Side-chain replacements in a nanobody against an archaeal polyketide cyclase

The target is a polyketide cyclase from Archaea, possibly a single domain of the full protein, and the binder is a nanobody (VHH).

Target sequence: MPKLERTIDIAASQDKVWQIIDDDDNYPKWNIVVNEVTKLGEGNYFFKTNVGDITSTRIETNAPESLAATQEGSPMTSLGYILKPKGDIIEATIWTEFDDANQETILGIAGEMLLKSLKKYAEHLESGGNPDEFNKK

Starting nanobody: EVQLVESGGGVVQPGGSLRLSCAASGFTSPNDAVYWYRQAAGIERELIATIILQVYIRYVDSVKGRFTISRDNSENTMYLQMNSLRAEDTGLYYCARQALRPEAFVYWGQGTLVTVSS

The modelled site comprises a helical stretch of the target from Asn102 to Lys116, together with loop residues Ile32, Val33, Asn50, Val51, Pro75 and Asp100. Numbering is sequential along each chain and follows no antibody scheme. All structures and effects on binding are a model's predictions, presumably reasonable but unmeasured. Each mutant is compared with its parent, the best design up to that point.

1. Gln98→Ile alters CDR3 of the starting nanobody, which cannot be placed reliably on the target, so the glutamine has no assignable contacts. The mutant is expected to be a weaker binder. Its placement is also uncertain, leaving the loss unexplained.

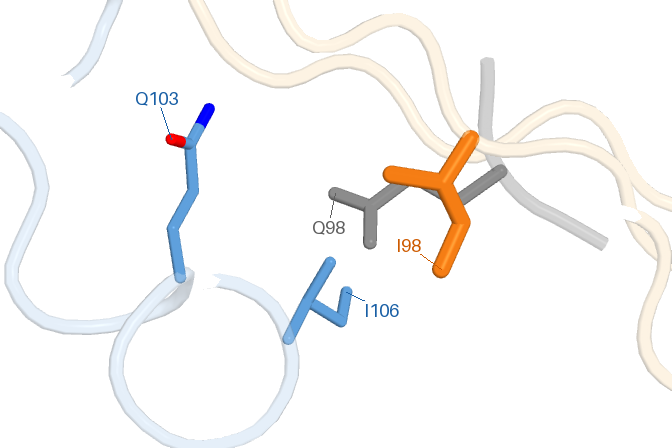
Gln98→Ile, with the old side chain in gray, the new one in orange, and target Gln103 and Ile106 in blue. Only one of the repeated predictions is pictured each time, with dashes for its possible hydrogen bonds; the text goes by what most predictions agree on, which may be fewer bonds.

2. Thr50→Leu puts a larger, nonpolar side chain at a CDR2 position whose partners are undefined. Predicted binding is about the same, and threonine stays. No dependable binding mode emerges.

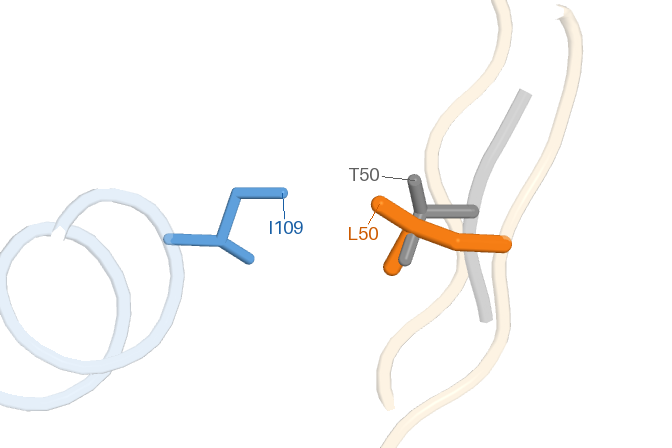
Thr50→Leu, shown with target Ile109.

3. Asn31→Met exchanges a CDR1 amide, also without defined contacts, for a flexible hydrophobic chain. This mutant is predicted to bind more weakly. A polar group may be useful here, but the uncertain structures cannot confirm it.

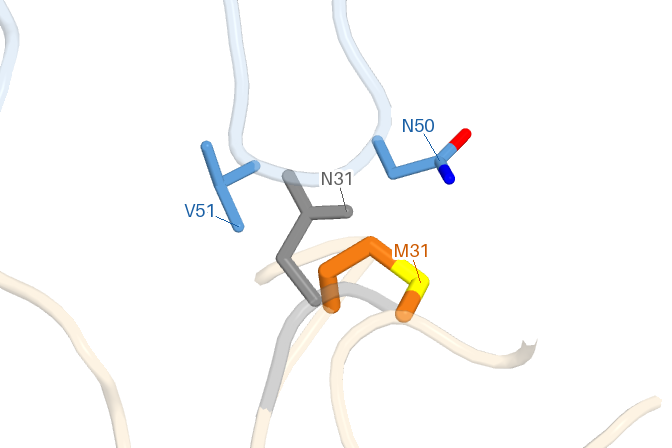
Asn31→Met beside target Asn50 and Val51, with the parent laid onto the mutant's pose.

4. Glu103→Asp shortens an acidic CDR3 side chain whose partners are unknown. Binding is expected to be essentially unchanged. The negative charge remains, and the nanobody's position is unresolved.

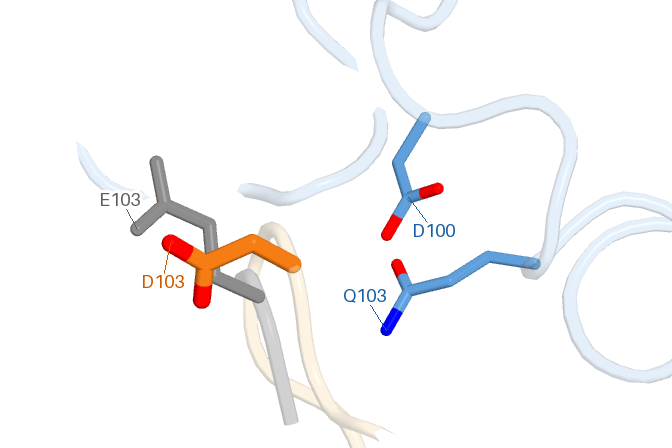
Glu103→Asp, shown with target Asp100 and Gln103.

5. Tyr35→Lys replaces a CDR1 aromatic ring, with no established contacts, by a positively charged chain. A weaker binder is expected. Without a trustworthy pose, loss of the ring cannot be separated from the cost of the charge.

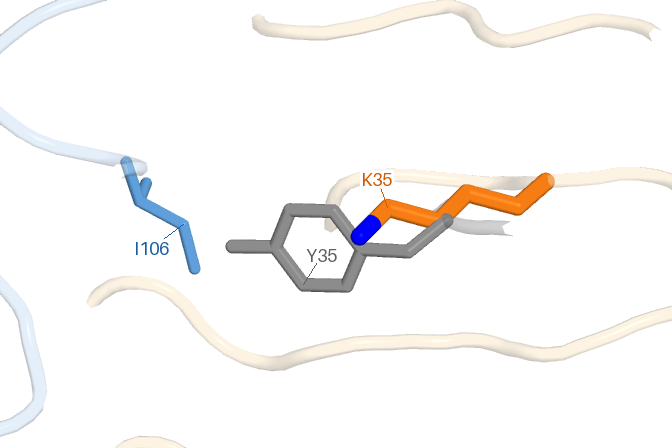
Tyr35→Lys, shown with target Ile106.

6. Glu103→Gly removes the side chain of the CDR3 glutamate, whose contacts are undefined. The mutant is predicted to bind far more tightly and becomes the parent. The nanobody now has a well-defined pose, in which the Gly103 backbone hydrogen-bonds to target Asp100. Glycine probably relieves a repulsion from Asp100 that both glutamate and aspartate would suffer, and its flexibility may help the loop approach.

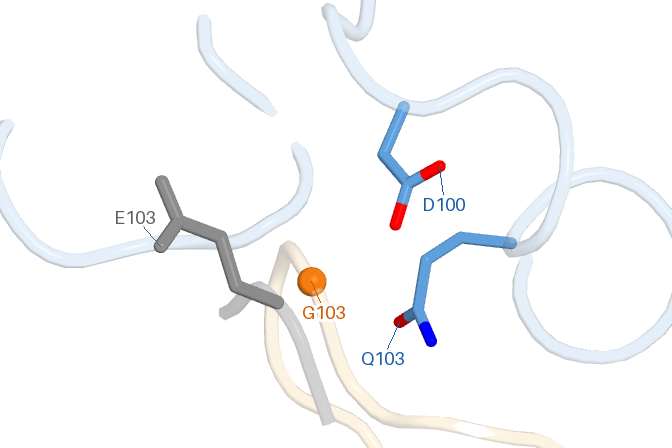
Glu103→Gly, shown with target Asp100 and Gln103.

7. Arg58→Lys changes a CDR2 residue that lies against target Ile109 and Glu112 and forms a salt bridge with the latter. Much weaker binding is predicted. Lysine keeps the salt bridge but leaves Ile109. Binder Pro102 gains contact with target Ser74, while binder Ile52 loses target Ile109 and Ala110, and Gly103 loses its bond to target Asp100. This wider loosening may matter more than the local change.

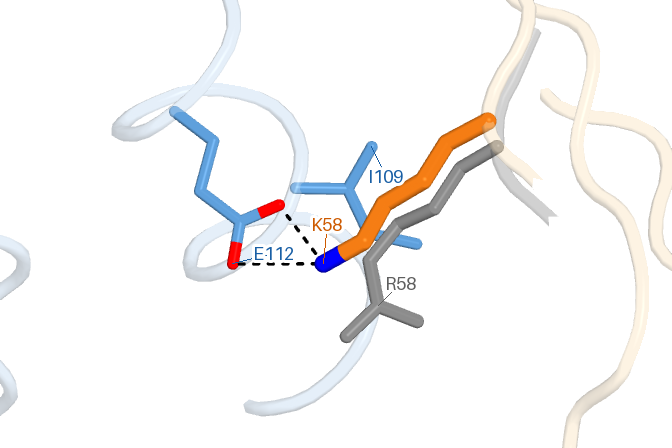
Arg58→Lys, shown with target Ile109 and Glu112.

8. Gly103→Lys adds a long, basic side chain where the CDR3 backbone bonds to target Asp100. The mutant is expected to be a weaker binder. The backbone bond switches to target Gln103, and Pro102 again meets target Ser74. However, binder Gln98 and Ala99 lose their hydrogen bonds to target Asn102 and Gln103, respectively, and Ile52 parts from target Ile109. Smallness or flexibility apparently serves this position better than a charge complementary to Asp100.

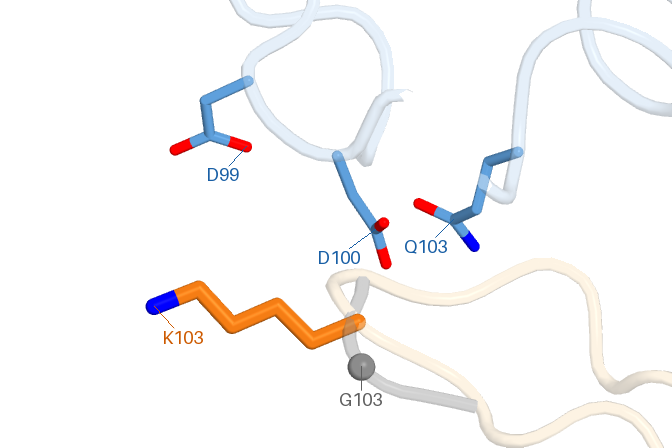
Gly103→Lys, shown with target Asp99, Asp100 and Gln103.

9. Leu100→Val/Arg101→Phe alters neighbours in CDR3: the leucine rests on target Val51 and Ile106, and the arginine backbone bonds to target Gln103. The pair is predicted to weaken binding greatly. The nanobody no longer docks reliably. Valine may be too short, or phenylalanine may disturb the loop, but neither is tested alone.

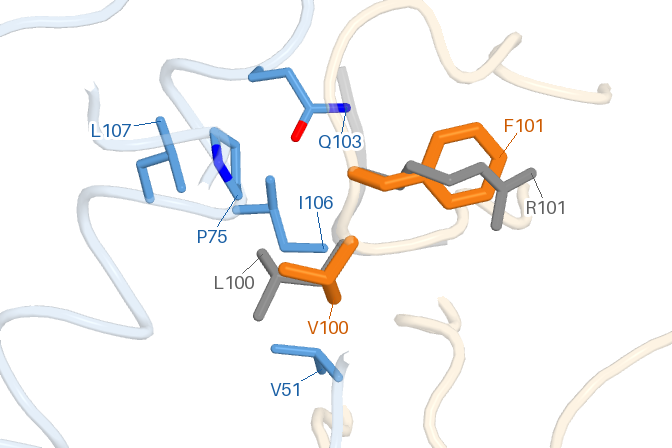
Leu100→Val/Arg101→Phe, shown with target Val51, Pro75, Gln103, Ile106 and Leu107.

10. Tyr35→Arg replaces the CDR1 ring, which in this parent only grazes target Thr105, Ile106 and Ile109. The mutant is expected to be a far weaker binder. Its pose becomes uncertain. Since lysine also fares poorly, a positive charge may be unwelcome beside these isoleucines, or the ring may support the nanobody's own loops.

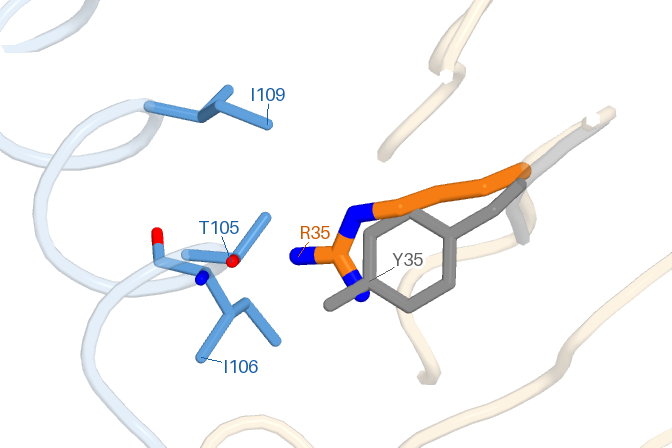
Tyr35→Arg laid onto the parent's pose, with target Thr105, Ile106 and Ile109.

11. Leu100→Phe/Phe105→Pro changes two CDR3 residues, the first touching target Val51 and Ile106 and the second lacking any consistent target partner. Tighter binding is predicted, and both replacements pass into the parent. Phe100 keeps the leucine's contacts and also reaches target Ala110, while Pro105 makes no lasting contact. The ring plausibly fills the hydrophobic patch better, although proline could contribute by stiffening the loop, so neither can take sole credit.

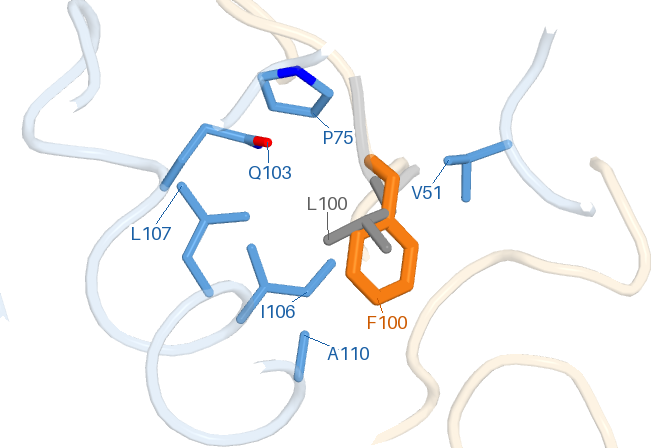
Leu100→Phe, shown with target Val51, Pro75, Gln103, Ile106, Leu107 and Ala110.

12. Arg58→Lys recurs in the new parent, where arginine contacts target Ile109 and pairs with Glu112. Predicted binding hardly changes, and arginine is retained. Lysine again keeps the salt bridge and gives up Ile109, and binder Tyr56 loses its hydrogen bond to target Glu112. The Ile52 and Gly103 contacts survive this time, suggesting that the cost of this replacement depends on how well the rest of the interface holds.

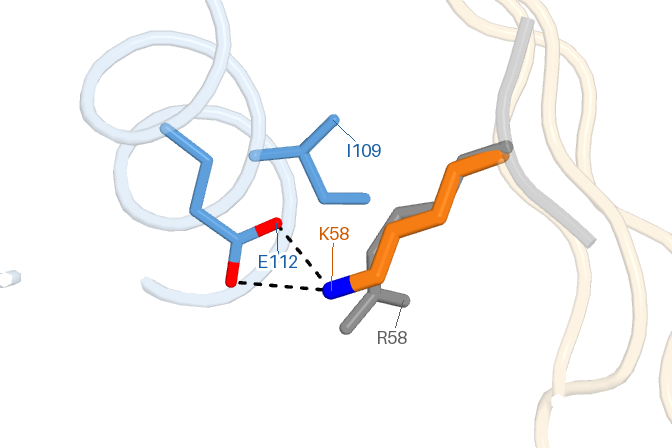
Arg58→Lys, shown with target Ile109 and Glu112.

13. Tyr56→Trp enlarges a CDR2 ring that lies against target Ile109, Glu112, Met113 and Lys116 and hydrogen-bonds to both charged residues. The mutant is predicted to bind more weakly. Tryptophan touches target Ile32 and Met113 but makes neither bond. The bulkier indole, lacking a hydroxyl, seems unable to reproduce tyrosine's fit along the helix.

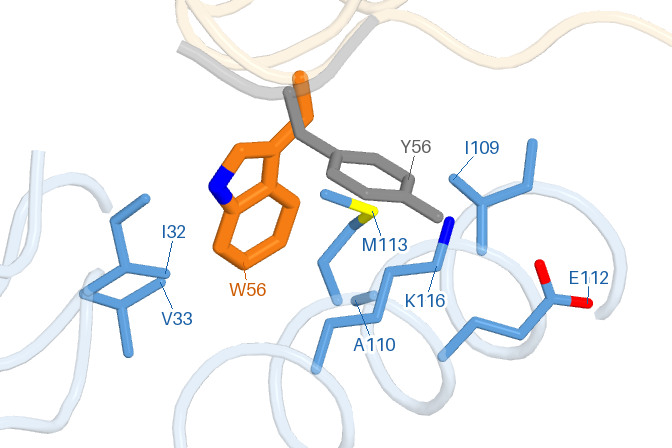
Tyr56→Trp, shown with target Ile32, Val33, Ile109, Ala110, Glu112, Met113 and Lys116.

14. Tyr56→Asn/Ala99→Leu replaces the same tyrosine along with a CDR3 alanine whose backbone bonds to target Gln103. A much weaker binder is expected. Asn56 retains only target Met113, whereas Leu99 preserves the backbone bond. Loss of the tyrosine's packing and hydrogen bonds is the likelier cause, though a penalty from leucine cannot be excluded.

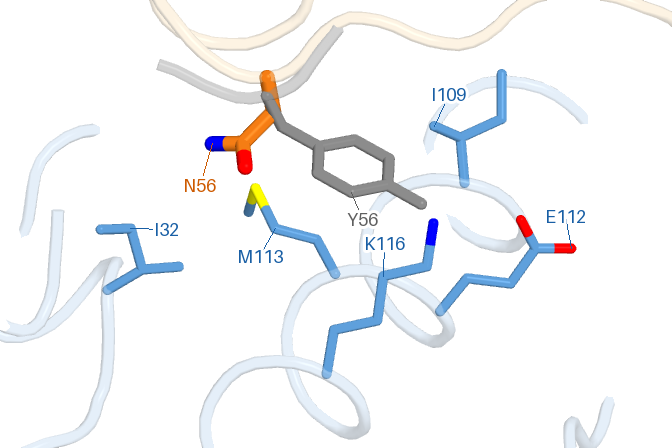
Tyr56→Asn, shown with target Ile32, Ile109, Glu112, Met113 and Lys116.

15. Ile52→Leu moves the branch point of a CDR2 side chain seated on target Ile109, Ala110 and Met113. The mutant is expected to be a stronger binder and becomes the parent. Leucine keeps these partners and adds target Ile106. Because the two residues are isomers, the gain probably reflects a better match of shape to the helix's nonpolar face.

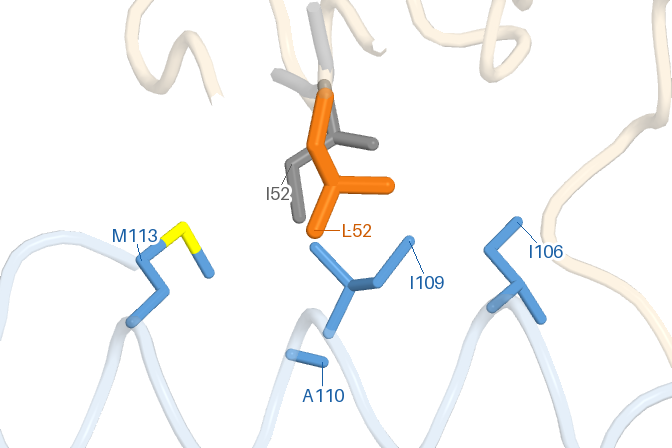
Ile52→Leu, shown with target Ile106, Ile109, Ala110 and Met113.

16. Ala104→Arg introduces a positive charge at a CDR3 position that just brushes target Asp100 and Gln103. The mutant is predicted to bind about as tightly as the parent and is not carried forward. Arginine's contacts are just as marginal, although binder Gln98 now meets target Ile106. No salt bridge forms with Asp100, perhaps because the side chain faces solvent.

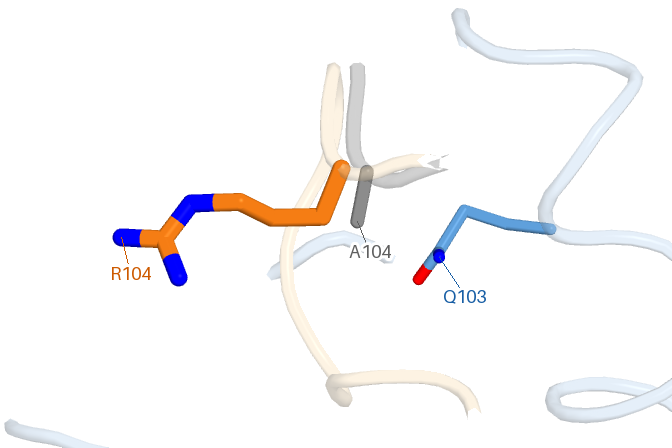
Ala104→Arg, shown with target Gln103.

The best design overall carries Ile52→Leu/Leu100→Phe/Glu103→Gly/Phe105→Pro. It has a confidently modelled interface and is predicted to bind far more tightly than the starting nanobody.

Final nanobody: EVQLVESGGGVVQPGGSLRLSCAASGFTSPNDAVYWYRQAAGIERELIATILLQVYIRYVDSVKGRFTISRDNSENTMYLQMNSLRAEDTGLYYCARQAFRPGAPVYWGQGTLVTVSS

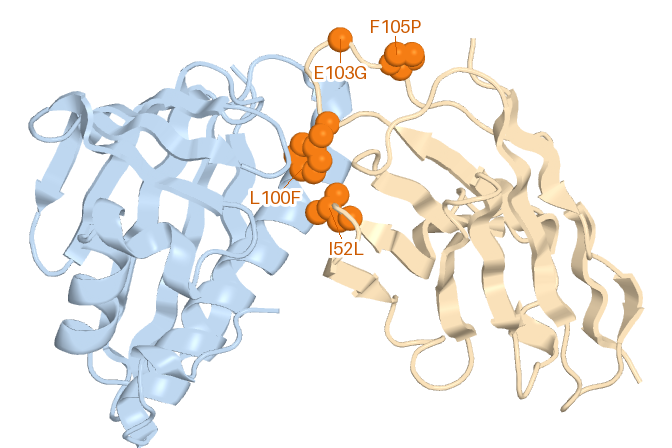
The final complex, with the target in pale blue, the binder in pale orange, and side chains that differ from the start as orange spheres.

The predictions favor a binder that covers the target's nonpolar helical face and adjoining loops with well-fitted hydrophobic side chains. Binder Leu52 spans target Ile106, Ile109, Ala110 and Met113, while Leu53 reaches target Val33, Val51 and Met113. Binder Phe100, favored in combination with Pro105, lies among target Val51, Pro75, Ile106, Leu107 and Ala110.

Polar contacts border this core. On one side, binder position 56 prefers tyrosine, which combines ring packing with a hydrogen bond to target Lys116. Position 58 supplies a positive charge to target Glu112, with arginine more dependable than lysine. On the other side, the CDR3 backbone bonds to target Asp100 and Gln103, and glycine is the best residue tried at binder position 103. Binder Asn31 and Gln98 bond to the backbones of target Asn50 and Asn102, which may explain why hydrophobic replacements there fare poorly.

The predictions disfavor an acidic or long side chain at binder position 103, a basic residue in place of Tyr35, tryptophan at position 56, and the pairs Val100/Phe101 and Asn56/Leu99.